The target was a DUF6883 domain-containing protein from Betaproteobacteria.

Target sequence: MLLPNIERASIDVTKLTGYVLNSTHPEGRHKARVFLSALGVTAADGEWLANTILSSLWKSDALLQNDTNWGAIYRVDMEVVRGHRCAKVRTGWLCTDEMAKLVTCFVIGECNETT

The binder was a nanobody (VHH) that began as: QVQLVETGGGLVQPGGSLRLSCTASGFTISNYYMYWVRQAPGKGLEWLSGIEGGSGDISYARSVKGRFTISRDNAKNTLYLQMNSLQPDDTAVYFCVKISYDRRRYTTSAYWGQGTQVTVSS

Folding the sequences together gives this model.
């Protein structure tokens, strides 16, 4: 099933470049290291990654994780391809009555035979 | 200004076929991501198929791959969904959707048609 408010989904690219893809961030560096090794993606690719996630979102199932007073948290796993590389990427979304915002993003594995 | 009008829905028996049409006005369909999405009674939205605006690449949800075929006629500014081997669980309202990605703001927006009802019943 589609992410709630998918048509108003948005990504703050500075959360990608400053955290998830930031090799010097105290916590985010571990995610950044895996993005580099799996896909060759760095902080310079934050805009590319954001646009790739948005386009893949429509083709992916959303799974409710938590229901909170701030909104519902959904998990959307997707395959991300760059050149000859492919990775499974887990995304987390905060869905409100008005929008859906990316709140987490990291590589969980390779795109392989388990499909 | 932007309008999407779906036609071609109706009642069909299990195993039957239907062809849905979506005529667009106010924009050129070959320049945009165009999707078919359905909503079964009491269920959420399900993405079925799409044509990418830039590349023209076509994709299908696993649930319909091999049975449904998306296509377009650019001269008529019309998107199609050929549906074969229909079963009762294909009963839904089928929507044509125009997707715009704002690549500078990293947002998405969608325009929906009114939908067309497909009912598969013996």
């Amino acid at each position: 099933m589609l992410l709630p408010n998918i048509e108003r989904a948005s990504i703050d690219v500075t959360k990608l470049t400053g955290y998830v893809l930031n090799s010097t961030h105290p916590e985010g560096r571990h995610k950044a290291r895996v993005f580099l090794s799996a896909l060759g993606v760095t902080a310079a690719d934050g805009e590319w990654l954001a646009n790739t996630i948005l386009s893949s979102l429509w083709k992916s199932d959303a799974l409710l994780q938590n229901d909170t007073n701030w909104g519902a948290i959904y998990r959307v796993d997707m395959e991300v391809v760059r050149g000859h590389r492919c990775a499974k990427v887990r995304t987390g979304w905060l869905c409100t009555d008005e929008m859906a915002k990316l709140v987490t993003c990291f590589v969980i594995g390779e795109c392989n035979e388990t499909t | 200004q932007v309008q999407l009008v779906e036609t071609g829905g109706g009642l069909v028996q299990p195993g039957g076929s239907l062809r849905l049409s979506c005529t667009a006005s106010g924009f050129t369909i070959s320049n945009y991501y165009m999707y078919w999405v359905r909503q079964a009674p009491g269920k959420g939205l399900e993405w079925l198929s799409g044509i990418e605006g830039g590349s023209g690449d076509i994709s299908y949800a696993r649930s319909v791959k091999g049975r449904f075929t998306i296509s377009r006629d650019n001269a008529k500014n019309t998107l199609y969904l050929q549906m074969n081997s229909l079963q009762p669980d294909d009963t839904a309202v089928y929507f044509c959707v125009k997707i715009s990605y704002d690549r500078r703001r990293y947002t998405t927006s969608a325009y929906w048609g009114q939908g067309t009802q497909v009912t598969v019943s013996s």

The site combined the target's N-terminal loop residues, including Met1, Leu2 and Glu7, with a helical surface carrying Val13, Glu47, Asn51, Leu54, Ser55, Trp58 and Lys59. Numbering runs sequentially along each chain and follows no antibody scheme. Nothing was measured: the structures were computed, and every effect on binding was judged from a structure prediction model's assessment of the interface.

## Round 1: R103F, T108Q

The CDR3 swaps R103F and T108Q were predicted to strengthen binding and became the baseline. Phe103 still packed against target Asn51 and added a backbone hydrogen bond to it. Gln108 traded threonine's backbone bond with target Ala9 for hydrogen bonds to Trp58 and the Ile6 backbone. Either swap could have supplied the gain.

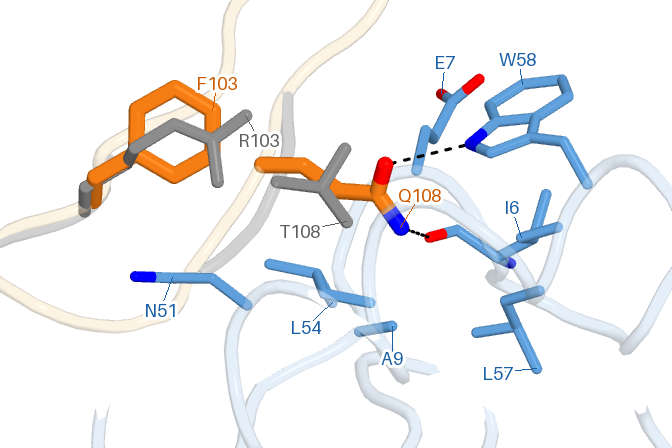
T108Q and R103F, with old side chains gray, new ones orange, and target residues including Ile6, Asn51 and Trp58 blue. Here and below, any dashes link polar atoms that lie close in one sampled model; a bond that most other predictions lack is treated as absent in the text.

## Round 2: S109N

Computed binding went down with S109N, and the baseline stayed. Serine and asparagine both only grazed target Glu7, so the contacts did not explain the loss.

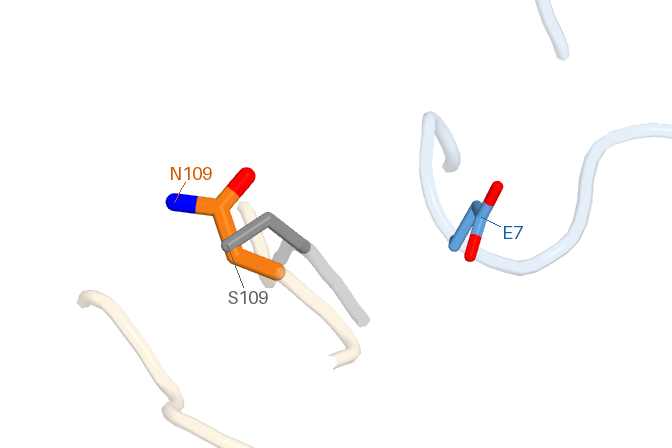
S109N beside target Glu7.

## Round 3: Y101L, Q108K

The Y101L and Q108K variant ranked far lower and could not be placed reliably. Tyr101 had rested on target Leu54 and Ser55, while Gln108 hydrogen-bonded to Ile6 and Trp58. Leucine may have covered the helix less well, and lysine's side chain cannot accept a hydrogen bond.

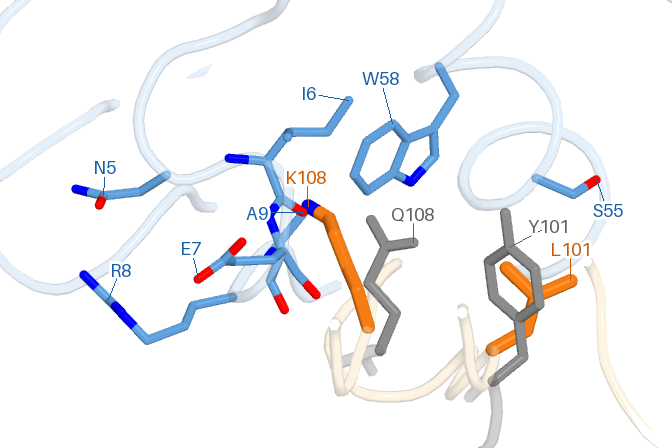
Q108K and Y101L laid onto the earlier pose, near target Ile6, Ser55 and Trp58.

## Round 4: Y101L, A110Y

Pairing Y101L with A110Y was predicted to weaken binding sharply, leaving no dependable pose. Ala110 had sat against target Glu7 and Trp58, where tyrosine may not have fitted, though losing the ring at 101 could also have been responsible.

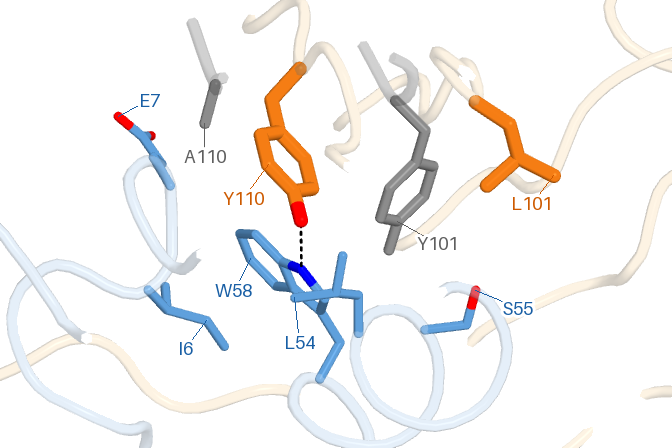
A110Y and Y101L with target Glu7, Leu54 and Trp58.

## Round 5: Y101F, F103Y, Q108T

With Y101F, F103Y and Q108T, the design ranked lower and its placement was uncertain. The swaps shifted a hydroxyl between two CDR3 rings and removed the glutamine that had bridged target Ile6 and Trp58. Their effects could not be separated.

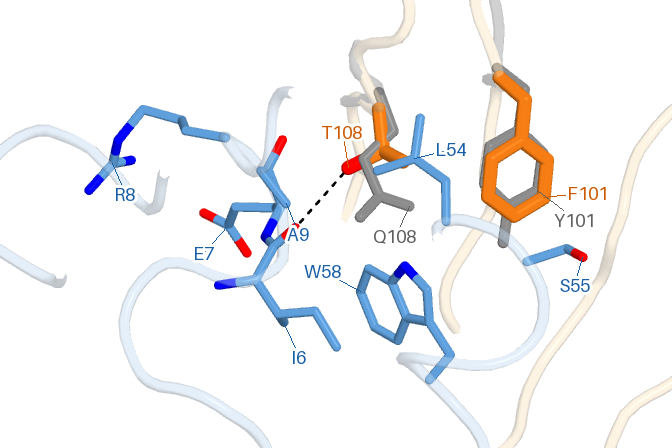
Q108T and Y101F with target Ile6, Leu54 and Trp58.

## Round 6: F103W, Y106M, S109A

Computed binding fell steeply with F103W, Y106M and S109A, and no reliable complex emerged. Tyr106 had spanned target Ile11, Val13, Ala50 and Asn51 and hydrogen-bonded to Glu47. Methionine lacks both its ring and its hydroxyl, one plausible cause among the three changes.

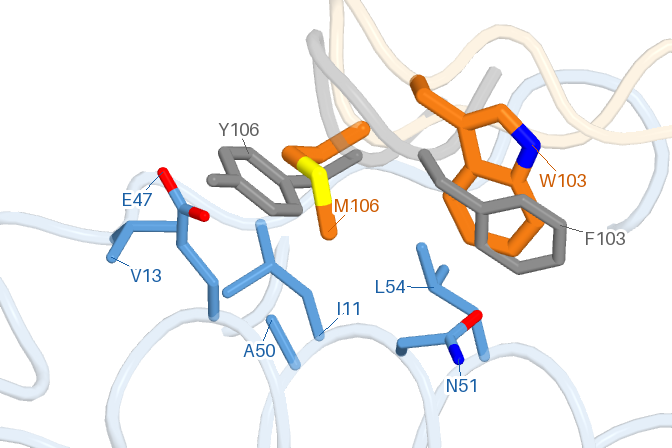
Y106M and F103W with target Val13, Glu47 and Asn51.

## Round 7: Y35I, Y101F, Q108S

The design carrying Y35I, Y101F and Q108S was predicted to bind more tightly and became the baseline. Ile35 in CDR1 stayed against target Trp58, which Phe101 and binder Tyr33 now also reached. Ser108 lost the hydrogen bond to target Ile6 but kept the one to Trp58.

In the framework, Val37 took over from Leu45 in packing against target Leu2, Glu46 met target Met1, and Trp112 left target Trp58. A better fit around that tryptophan may have explained the gain, though no swap was isolated.

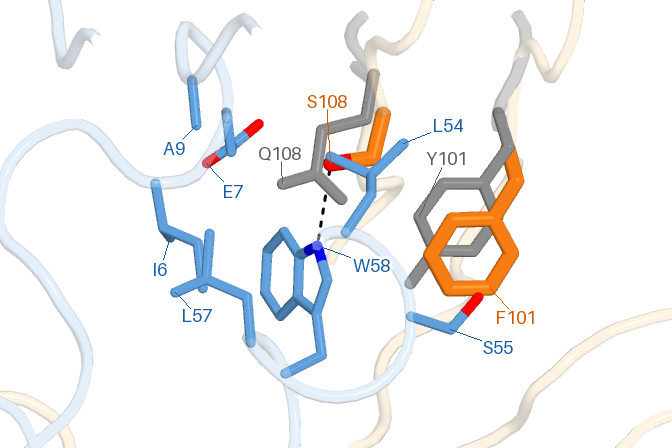
Q108S and Y101F with target Leu54, Ser55 and Trp58.

## Round 8: I99E, F103Y, S108R

Together, I99E, F103Y and S108R were predicted to weaken binding greatly. The pose was unresolved, but Ile99 and Ser108 had both lain against target Trp58. Burying charged groups beside its largely nonpolar ring was probably costly.

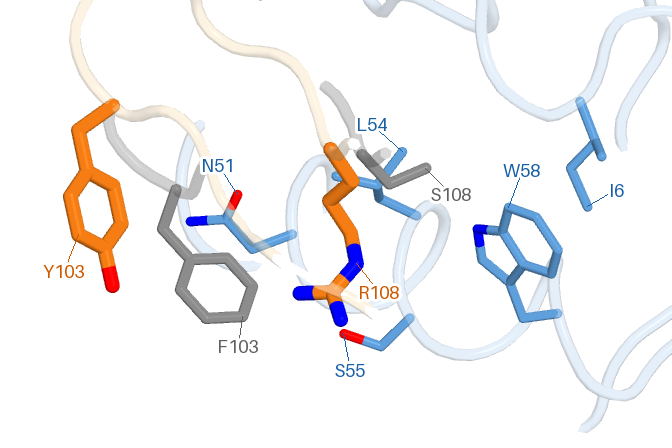
S108R and F103Y laid onto the earlier pose, near target Asn51, Leu54 and Trp58.

## Round 9: I99V, T107V, S108F

The combination of I99V, T107V and S108F ranked far lower, without a trustworthy pose. Thr107 had only skimmed the target, so the likelier causes lay beside target Trp58: Val99 had less reach than isoleucine, and Phe108 replaced a small hydrogen-bonding group with a bulky ring.

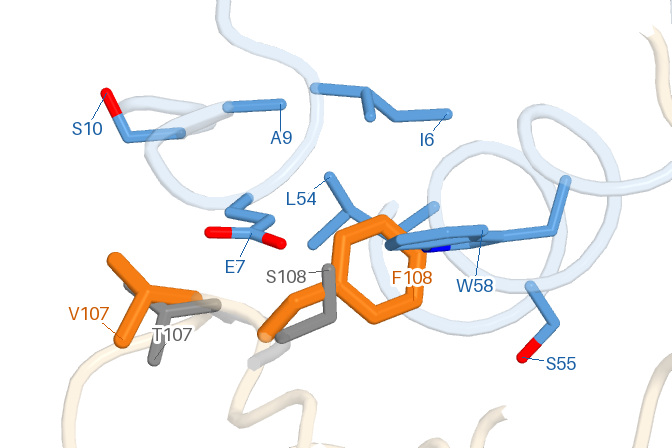
S108F and T107V with target Ala9, Ser10 and Trp58.

## Round 10: I99V, F103H, S108F

Computed binding dropped heavily with I99V, F103H and S108F, and placement was again uncertain. His103 changed the ring that had met target Asn51, but the two swaps shared with round 9 suggested a common problem near target Trp58.

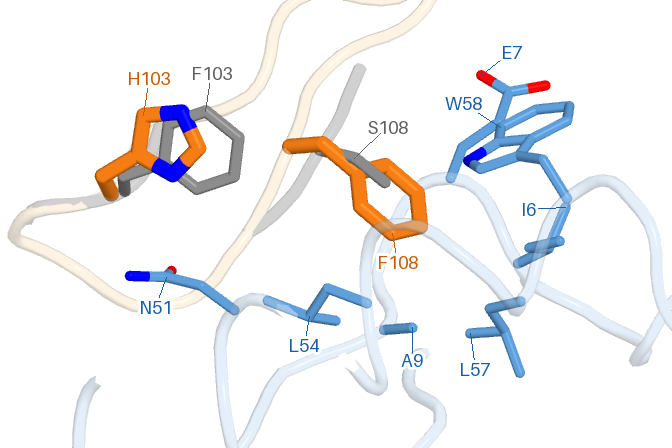
S108F and F103H with target Asn51, Leu54 and Trp58.

## Round 11: I99M, S108Y

The I99M and S108Y variant was predicted to bind far more weakly and had no settled pose. Both original residues had touched target Trp58. Tyrosine retained a hydroxyl, but probably held it too far out to reproduce serine's hydrogen bond, while methionine lacked isoleucine's branched shape.

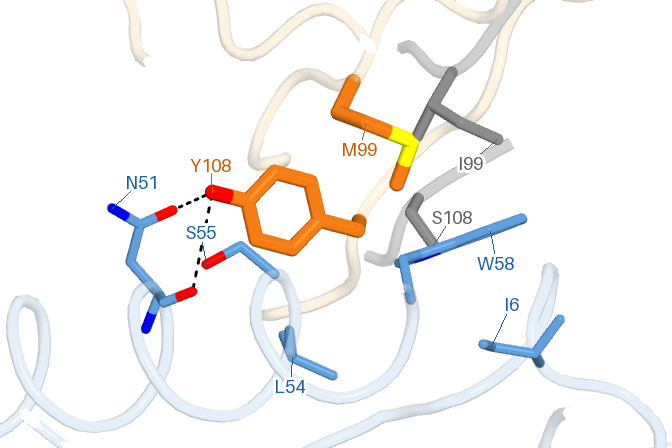
S108Y and I99M with target Leu54, Ser55 and Trp58.

## Round 12: T107F, S108L

T107F with S108L ranked far below the baseline and gave no reliable contacts. Leucine could not make Ser108's side-chain hydrogen bond to target Trp58. With Ile99 intact, this added to the suspicion on position 108, although Phe107 may have contributed.

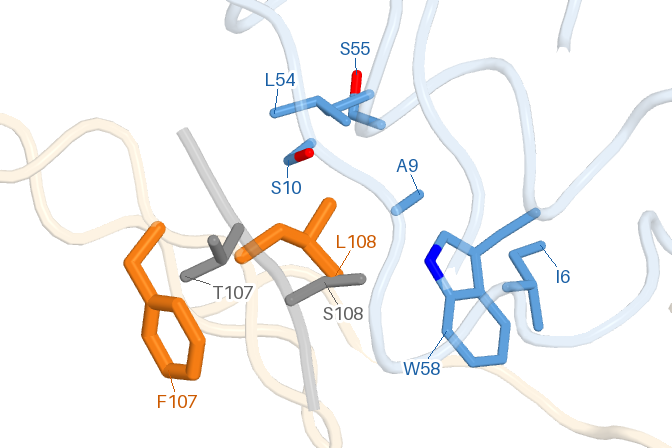
S108L and T107F with target Ser10, Leu54 and Trp58.

## Round 13: F101S

F101S alone was predicted to weaken binding severely. Phe101 had covered target Leu54, Ser55 and Trp58, and with serine the nanobody could no longer be positioned with confidence. This stretch of helix appeared to need a broad nonpolar partner.

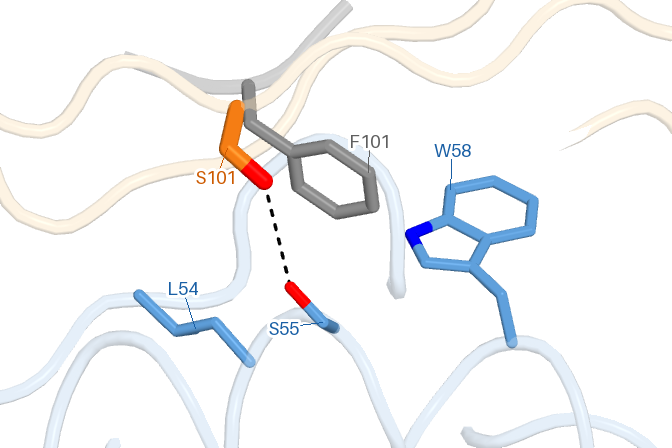
F101S with target Leu54, Ser55 and Trp58.

## Round 14: Y33D, S59T, T107R

Computed binding went far down with Y33D, S59T and T107R. Asp33 lost tyrosine's packing against target Trp58 and found no steady partner. Arg107 reached target Ser10, while Thr59 in CDR2, like serine, only brushed target Lys59. The missing CDR1 ring seemed the likeliest cause.

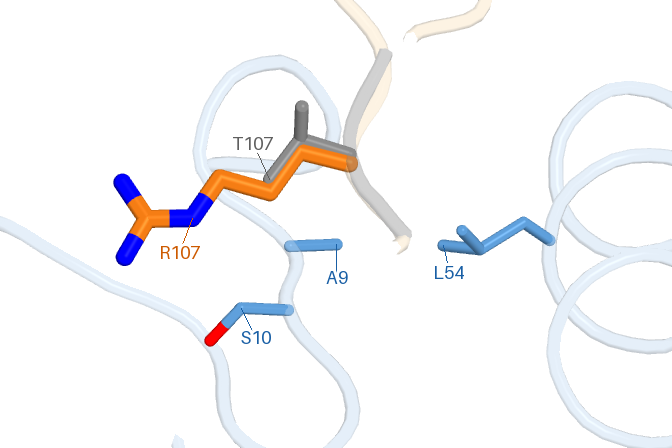
T107R with target Ala9, Ser10 and Leu54.

## Round 15: Y33D, F101V

Y33D with F101V ranked much lower. Both binder positions lost target Trp58, although Val101 lay against Asn51, Leu54 and Ser55. Ser108 gained a backbone bond with target Ala9 and binder Trp112 returned to Trp58, apparently too little to replace two aromatic rings.

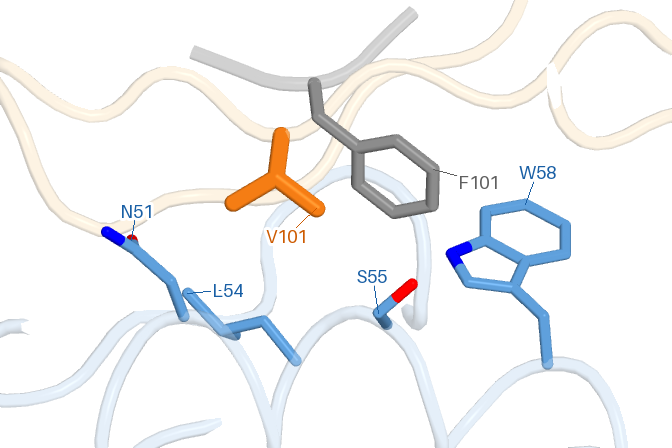
F101V with target Asn51, Leu54, Ser55 and Trp58.

## Round 16: Y106H

The single swap Y106H was predicted to strengthen binding and joined the baseline. Histidine kept the packing against target Val13 and Glu47, gave up that on Ala50 and Asn51, and hydrogen-bonded to Asn51 instead of Glu47. A smaller polar ring may have suited this partly polar patch better.

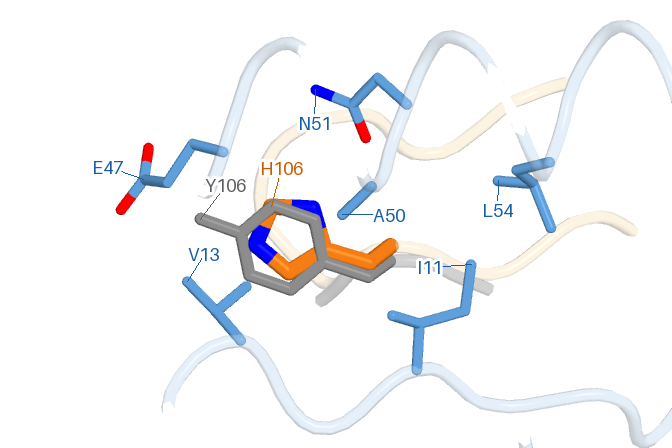
Y106H with target Val13, Glu47, Ala50 and Asn51.

## Round 17: I35R, F103Y

With I35R and F103Y, the nanobody was predicted to bind much more weakly. Tyr103 preserved the contacts with target Asn51, but Arg35 scarcely reached target Trp58, and binder Tyr33 and Ser108 stopped packing against it. Despite a new hydrogen bond from binder Trp47 to the target's Lys59 backbone, the long charged side chain seemed to have disrupted the cluster.

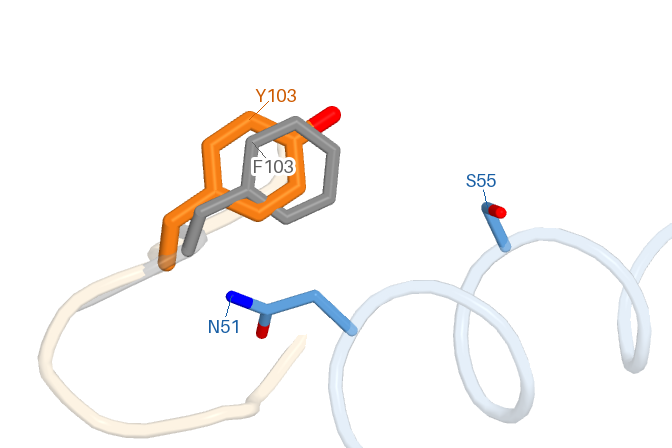
F103Y with target Asn51 and Ser55.

## Round 18: I99W, F103T, S108L

I99W, F103T and S108L sent computed binding sharply down. Trp99 reached target Ile6, Leu57 and Trp58 and hydrogen-bonded to the Leu54 backbone, while Leu108 paired backbones with target Ala9. However, binder positions 101, 108 and 110 lost Trp58, and Thr103 hardly met target Asn51. The new contacts apparently displaced more useful ones.

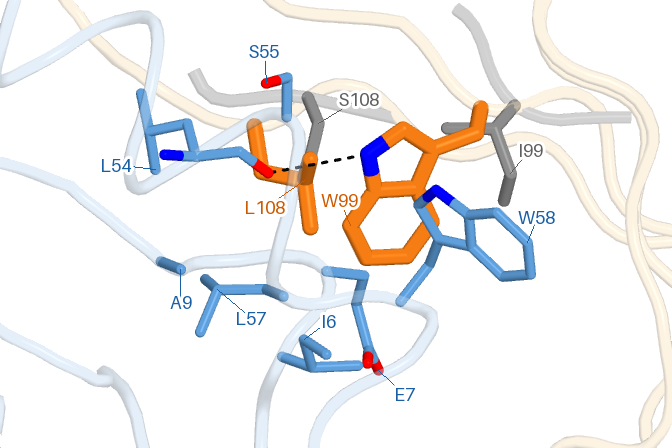
S108L and I99W with target Ile6, Ala9, Leu57 and Trp58.

## Round 19: E52I, I99W

E52I with I99W ranked far lower, with no credible pose. Isoleucine removed the charge behind the salt bridge from Glu52 in CDR2 to target Lys59, and Trp99 may have crowded target Trp58. Either could have driven the loss.

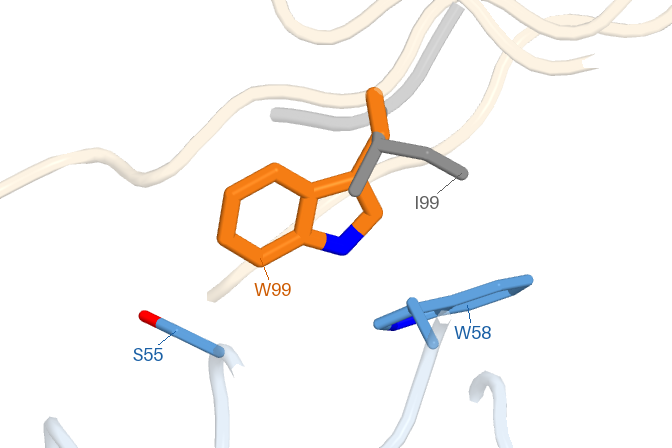
I99W laid onto the earlier pose, near target Ser55 and Trp58.

## The final design

The best design was the baseline from round 16, carrying Y35I, Y101F, R103F, Y106H and T108S relative to the start. It ranked far higher than the starting nanobody, and its interface was predicted with confidence.

Final sequence: QVQLVETGGGLVQPGGSLRLSCTASGFTISNYYMIWVRQAPGKGLEWLSGIEGGSGDISYARSVKGRFTISRDNAKNTLYLQMNSLQPDDTAVYFCVKISFDFRRHTSSAYWGQGTQVTVSS

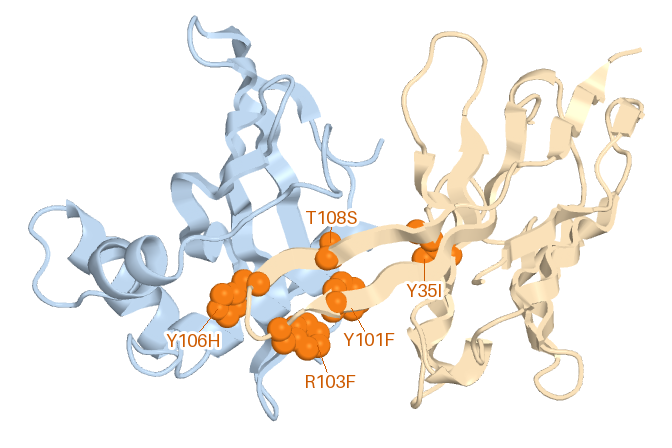
The whole final complex, with the target pale blue, the binder pale orange and side chains that differ from the start as orange spheres.

The predictions favored a close, mostly nonpolar fit around target Trp58, built from binder Tyr33, Ile35, Ile99, Phe101 and the small Ala110. Position 101 did best with an aromatic ring, and 108 with a compact, neutral side chain that could hydrogen-bond to Trp58. Along the helix, they favored Phe103 against target Asn51 and His106 hydrogen-bonded to it, the only gain traced to a single swap. Around this core, binder Glu52 paired with target Lys59, and the framework held target Met1, Leu2 and Glu7.

The predictions disfavored charge at binder positions 33, 35, 99 and 108, larger hydrophobic residues at 108 or 110, other replacements for Ile99, asparagine at 109 and loss of the ring at 101. Only the last two were tested alone, so the others remained inferences from combined swaps.